# Mutations in a nanobody designed against a DUF3813 domain-containing protein

Target, a DUF3813 domain-containing protein from Bacillaceae: MPYHKDKQQAYQAAEQGYHHAIEVSKQLNASNSEYGVYYSHFMTENEKARQQIENALETASEHQHSQLKNYLNELEQLQNQFPKP

Starting nanobody, numbered sequentially along the chain: QVQLVETGGGLVQPGGSLRLSCTASGFTFSNFMMRWVRQAPGKGLEWLSGIINTGSITTYADSVKGRFTISRDNAKNTLYLQMNSLQPDDTAVYFCAAERTGGGGYGGGGGGMEYWGQGTQVTVSS

Backbone model:
């Protein structure tokens, strides 16, 4: 199977974005007076991750496609765990 | 008919532990993310913890992080909250809630489905 550097880089970026959004979410605290600032930051990073995943889906193998769709579903659920400010 | 039933509440001394259960029926439990919320006397609702449908991602409010652990068993349709190091400020009615984002969040016009239990009382007192 031929190796395509751009496809591997797109998939790696999607995985890194996914994990980064999860790490940022760990800083959210609805009881914090600065919650709105942290919430806006998380929403920004979550959207960046979603865009990286969508970009990777354009070139994903069948196996990668399933995993990337799972990441999207998980990020949507994660975003919905937190109340809007 | 959808039901969420919390059990495991009661009276406990400061520093003690309790494990709450929330048993679901009437819907496909494994399609729903779950959360725990509490309401102390005379106060509003406080979100405590959440868990996605597969259980692979958990979230916590700072007030309970490190003391409370959310988990789920999809084979038993049950959500759990292990509560350690309980203090008087943890006294509240504890609710479980289930939510699924509806497939039509953009184009379908429907919001997610949300179900709530009746709550179970937890009292931390000497």
């Amino acid at each position: 199977m031929p190796y395509h550097k751009d496809k591997q880089q797109a998939y790696q970026a999607a995985e890194q974005g996914y994990h980064h959004a999860i790490e940022v979410s760990k800083q959210l605290n609805a009881s914090n007076s600065e919650y709105g600032v942290y919430y806006s930051h998380f929403m920004t990073e979550n959207e960046k991750a979603r865009q990286q995943i969508e970009n990777a889906l354009e070139t994903a193998s069948e196996h990668q496609h399933s995993q990337l769709k799972n990441y999207l579903n998980e990020l949507e659920q994660l975003q919905n765990q937190f109340p809007k400010p | 008919q959808v039901q969420l039933v919390e059990t495991g509440g009661g009276l406990v001394q400061p520093g003690g532990s309790l494990r709450l259960s929330c048993t679901a029926s009437g819907f496909t439990f494994s399609n729903f993310m779950m959360r725990w919320v509490r309401q102390a006397p005379g106060k509003g609702l406080e979100w405590l913890s959440g868990i996605i449908n597969t259980g692979s991602i958990t979230t916590y409010a700072d007030s309970v992080k490190g003391r409370f652990t959310i988990s789920r068993d999809n084979a038993k349709n049950t959500l759990y909250l292990q509560m350690n190091s309980l203090q008087p400020d943890d006294t509240a009615v504890y609710f479980c809630a289930a939510e699924r984002t509806g497939g039509g969040g953009y184009g379908g016009g429907g919001g997610g489905m949300e179900y709530w239990g009746q709550g179970t009382q937890v009292t931390v007192s000497s």

All structures and effects on binding described here are computed predictions, not laboratory measurements.

## 1. S56->K

The S56->K mutant shows better predicted binding than the starting design. In CDR2, serine hydrogen-bonds to target E74, whereas lysine lies against that glutamate and forms a salt bridge. Pairing opposite charges probably explains the gain. This mutant becomes the template, the best design so far, on which further mutations are made.

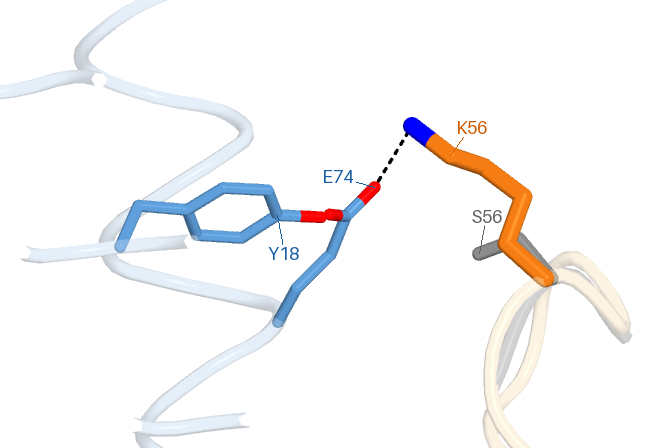
S56->K beside target Y18 and E74, with the old side chain in gray, the new one in orange and target residues in blue. Throughout, dashed lines are the polar contacts of just the one model drawn; the text counts only contacts that most of the models share.

## 2. I57->Y

Given I57->Y, the mutant is expected to fall short of the template in binding. The CDR2 isoleucine makes a hydrophobic contact with target I22, while the tyrosine mutant cannot be placed reliably on the target. The larger, hydroxyl-bearing ring may fit this spot poorly. I57 stays.

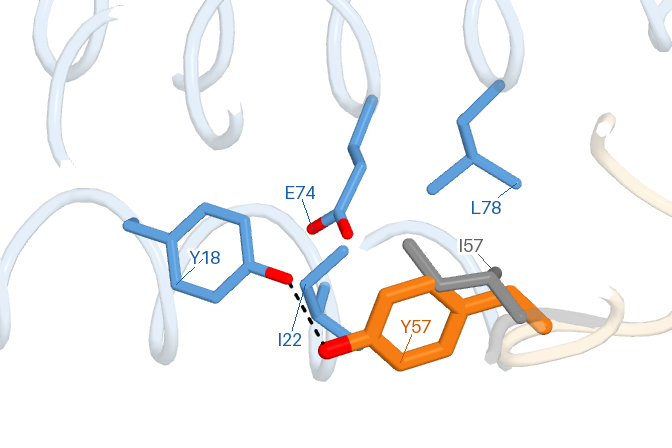
I57->Y with target Y18, I22, E74 and L78.

## 3. I52->T

After I52->T, the binder is predicted to lose affinity relative to the template. Isoleucine at this CDR2 position rests against target E74 and Q77, about a helical turn apart, but threonine reaches only Q77. Binder T54 gains a hydrogen bond to target E74, and binder I57 also settles against that glutamate. These additions apparently do not repay the lost nonpolar surface, and I52 is kept.

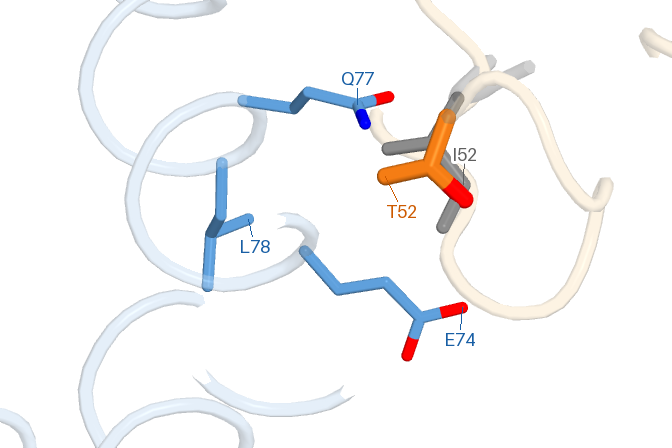
I52->T with target E74, Q77 and L78.

## 4. I51->R

With I51->R, the modelled binder holds the target far more loosely. I51, in CDR2, only grazes target Q81, and the mutant has no dependable bound arrangement. So marginal a contact does not explain the large loss, although a long, charged side chain might disturb the loop's own packing. The mutation is dropped.

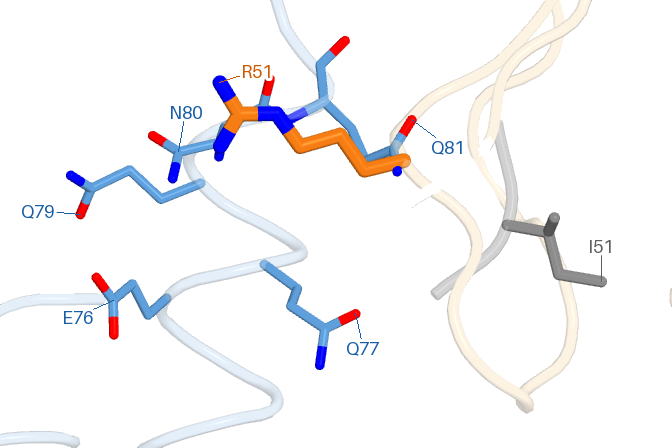
I51->R, laid onto the template's pose, with target E76, Q77, Q79, N80 and Q81.

## 5. N53->Y

One would expect the N53->Y mutant to bind far more weakly than the template. N53, in CDR2, sits against target Q77 and hydrogen-bonds to it through backbone and side chain. With tyrosine, the binder's placement becomes uncertain. A bulky ring probably cannot reproduce the close polar fit of the small amide, and N53 remains.

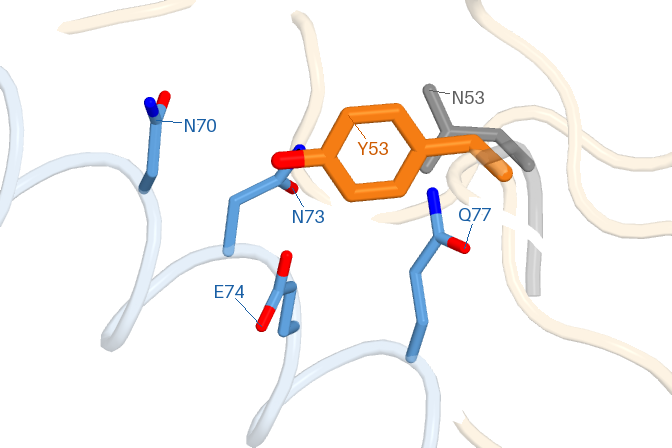
N53->Y with target N70, N73, E74 and Q77.

## 6. I51->L

I51->L is predicted to be roughly neutral for binding. Leucine brushes target Q81 just as isoleucine does, consistent with their similar size and chemistry. Binder T101, in CDR3, loses contact with target E76 at no evident cost. The template is unchanged.

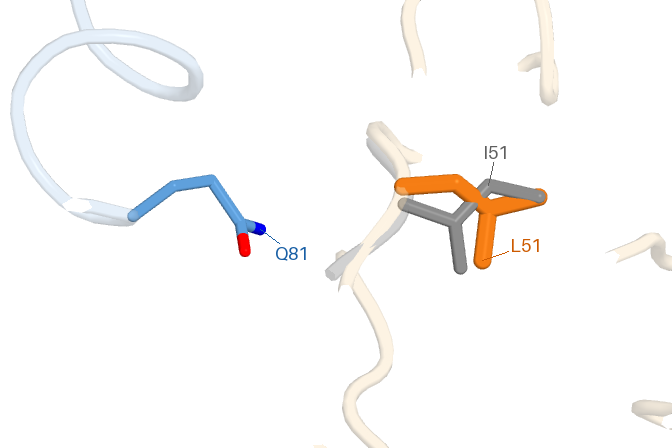
I51->L with target Q81.

## 7. R35->Y

The R35->Y mutant shows poorer computed binding. The CDR1 arginine hydrogen-bonds to the backbone of target N80, whereas tyrosine leans on target Q81. Binder T59 gains a hydrogen bond to that glutamine, binder M33 loses contact with it, and binder T101 shifts from target E76 to Q77. The backbone bond seems to be worth more than this rearrangement supplies, and R35 is retained.

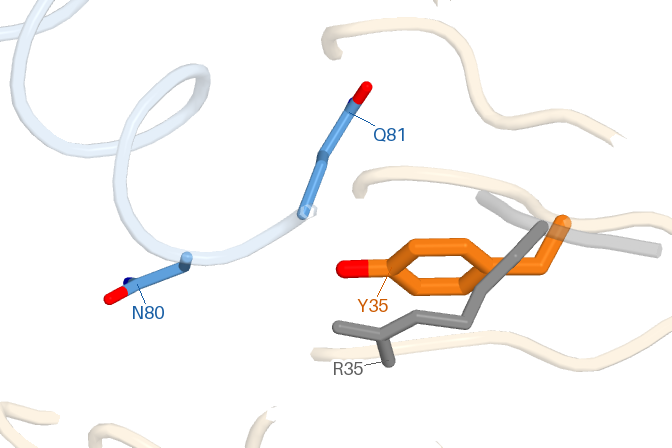
R35->Y with target N80 and Q81.

## 8. G109->A

Given G109->A, the mutant is expected to bind about as well as the template. This CDR3 glycine only skims target E76, and alanine makes no persistent target contact. The position appears peripheral, and the mutation is not carried forward.

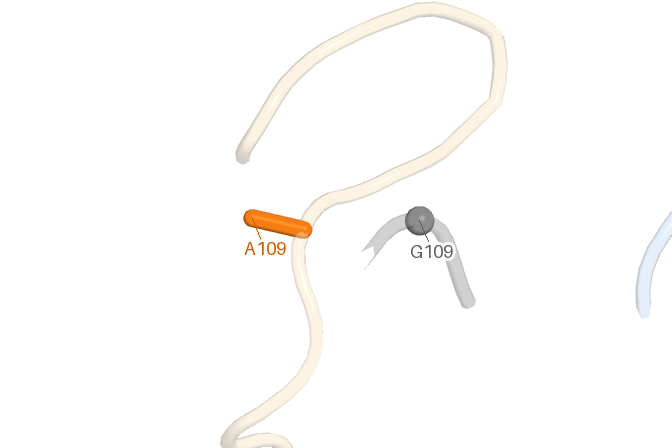
G109->A, with no target residue near enough to be drawn.

## 9. G102->R

After G102->R, predicted affinity is on a par with the template's. The CDR3 glycine has no stable target contact. Arginine just reaches target E76, while binder T101 loses its contact there. No salt bridge forms, which may be why the complementary charge adds little. G102 stays.

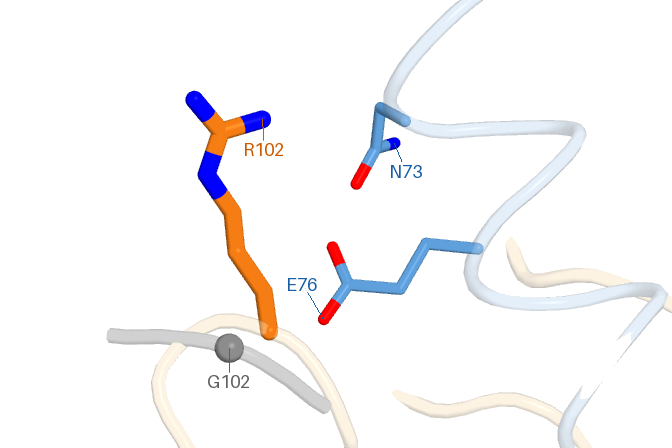
G102->R with target N73 and E76.

## 10. T59->N

With T59->N, the modelled binder holds the target more tightly. The CDR2 threonine lies against target Q81 and F82. Asparagine keeps the F82 contact and hydrogen-bonds to target S25, linking segments far apart in the target's sequence. Binder T58 also gains a backbone hydrogen bond to target K26, and binder framework residue W47 now meets target P83. This broader attachment plausibly accounts for the gain, and the mutant becomes the template.

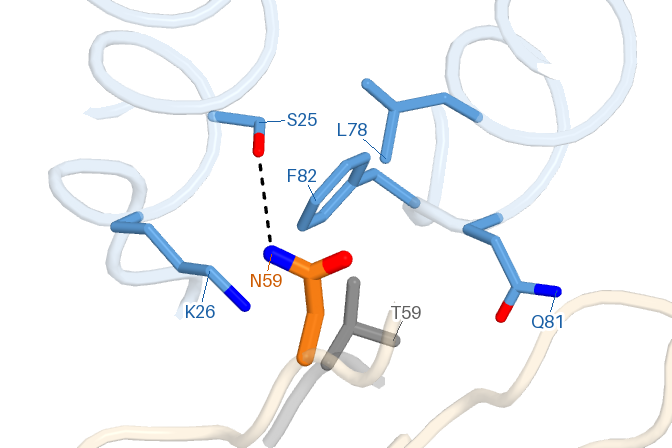
T59->N with target S25, K26, L78, Q81 and F82.

## 11. M33->Q and I51->T

One would expect the mutant carrying M33->Q and I51->T to bind more tightly than the template. In CDR1, methionine rests on target Q77, N80 and Q81. Glutamine gives up the N80 contact but stays against the others, adding hydrogen bonds to Q81 and the backbone of Q77. At binder position 51, threonine preserves the backbone hydrogen bond that isoleucine makes to target Q81 in this template. Binder T101 trades its hydrogen bond and packing with target E76 for contact with Q77.

The new amide's hydrogen bonds offer a plausible explanation, but neither mutation is tested alone, so the credit cannot be divided. Both enter the template.

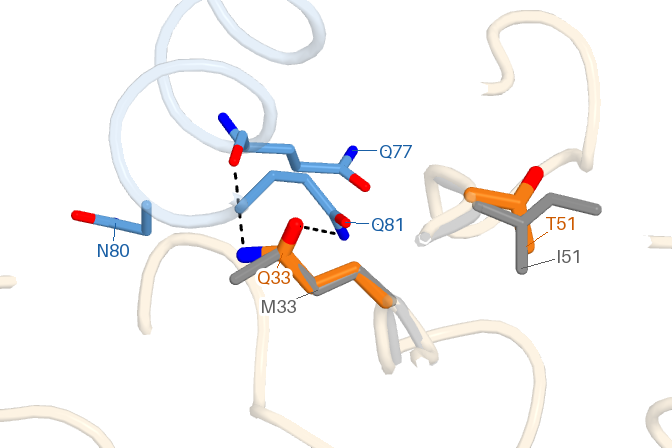
M33->Q and I51->T with target Q77, N80 and Q81.

## 12. K56->R

K56->R is predicted to leave binding about level with the template's. Here the lysine hydrogen-bonds to target Y18 as well as forming a salt bridge with E74. Arginine keeps only the salt bridge, and binder Y106 in CDR3 loses contact with target L72. The tolerance suggests that positive charge matters more than the exact side chain. K56 is kept.

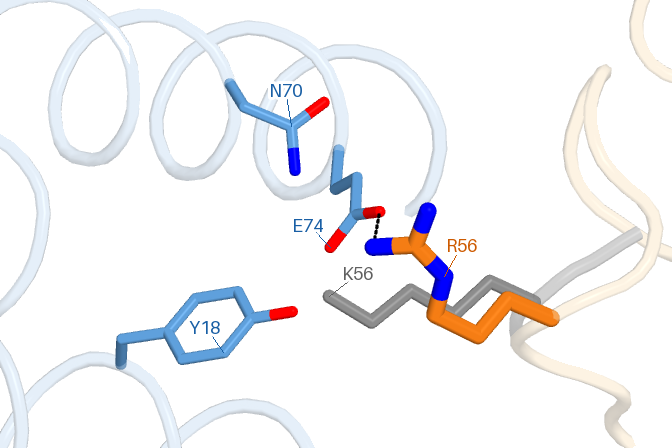
K56->R with target Y18, N70 and E74.

## 13. K56->N

The K56->N mutant shows poorer predicted binding. The shorter, neutral asparagine loses the bonds to target Y18 and E74 and finds no lasting replacement, while binder T101 moves from target Q77 back to E76. Together with the serine and arginine results, this points to the salt bridge as the useful feature. The template keeps lysine.

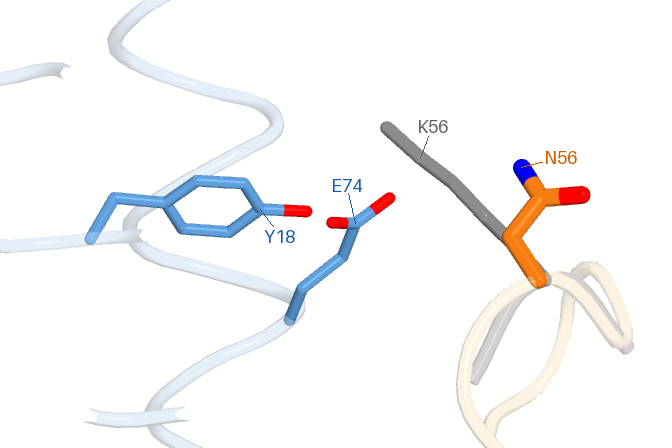
K56->N with target Y18 and E74.

## 14. I52->D and I57->K

Given I52->D and I57->K, the mutant is expected to fall far short of the template in binding. Binder I52 covers target E74 and Q77, and binder I57 covers target I22 and E74. With both replaced, no trustworthy complex emerges. Aspartate may repel target E74, and lysine may suit the nonpolar target I22 poorly, but their effects cannot be separated. Neither is adopted.

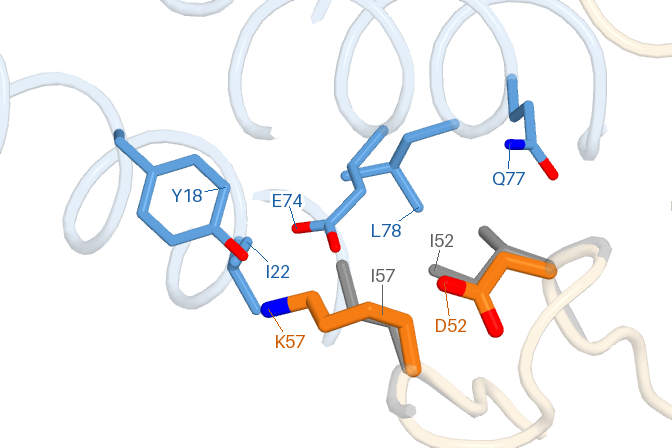
I52->D and I57->K, laid onto the template's pose, with target Y18, I22, E74, Q77 and L78.

## 15. Q33->N

After Q33->N, the binder shows a large loss in predicted affinity. Asparagine still hydrogen-bonds to the backbone of target Q77 and touches Q81, but it loses glutamine's packing against Q77 and hydrogen bond to Q81. Binder W47 loses its hydrogen bond to the target Q81 backbone and its contact with P83, and binder N53 loses its backbone bond to target Q77. Binder I52 does gain contact with target L78. Shortening the amide's reach by a methylene seems to unsettle the surrounding interface, and Q33 stays.

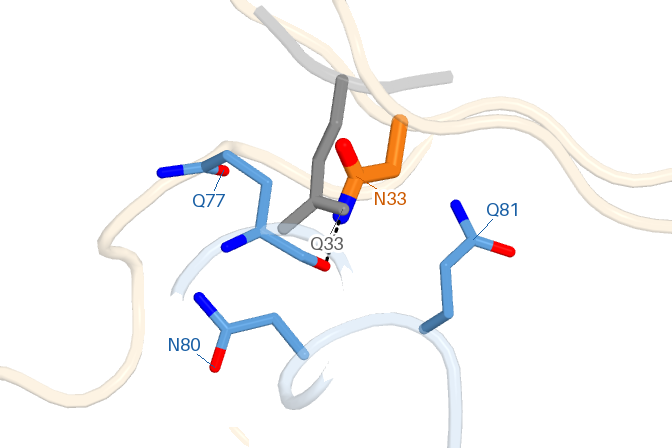
Q33->N with target Q77, N80 and Q81.

## 16. N59->Y

With N59->Y, the modelled binder holds the target far more loosely. Asparagine bridges target S25 and F82, whereas the tyrosine mutant has no well-defined position on the target. A site that accepts threonine and asparagine may lack room for an aromatic ring. N59 is retained.

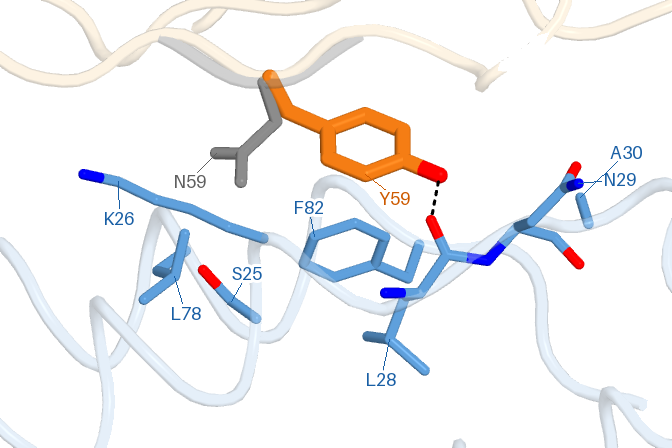
N59->Y with nearby target residues, including S25, K26, L78 and F82.

## Final design and the target's preferences

The best design overall is mutant 11, which carries M33->Q, I51->T, S56->K and T59->N and is predicted, with a confidently modelled interface, to bind far better than the starting nanobody.

Final sequence: QVQLVETGGGLVQPGGSLRLSCTASGFTFSNFQMRWVRQAPGKGLEWLSGTINTGKITNYADSVKGRFTISRDNAKNTLYLQMNSLQPDDTAVYFCAAERTGGGGYGGGGGGMEYWGQGTQVTVSS

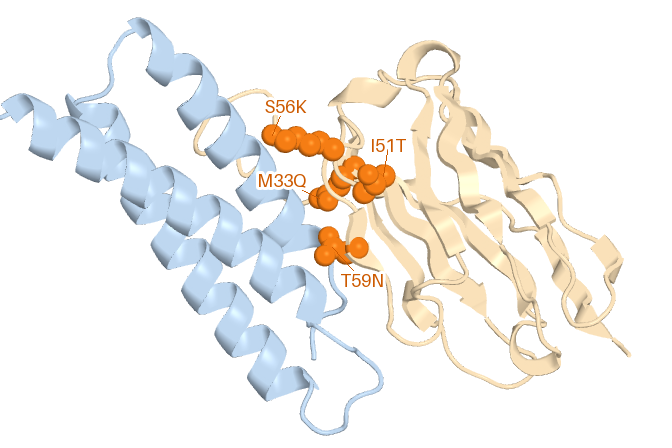
The whole final complex, with the target in pale blue, the binder in pale orange and side chains that differ from the start as orange spheres.

The predictions favor a binder that grips the target's helical stretch from E74 to Q81 through CDR1 and CDR2. On the binder, they prefer glutamine at 33 and asparagine at 53 to hydrogen-bond with the target's glutamines, and arginine at 35 to reach the target N80 backbone. Target E74 is best met by lysine or arginine at binder position 56, with nonpolar isoleucines alongside at 52 and 57. A compact amide at binder position 59 connects target S25 and F82. Binder framework residues W47, D62 and K65 and the CDR3 residues T101 and Y106 also contact the target, although no mutation tests them.

The predictions disfavor tyrosine at binder positions 35, 53, 57 and 59, a shorter amide at 33, a short neutral residue at 56, threonine at 52, and the charged pair D52 and K57. Binder position 51 accepts leucine, or threonine together with Q33, but not arginine. The mutations tried in CDR3, at 102 and 109, offer no predicted advantage.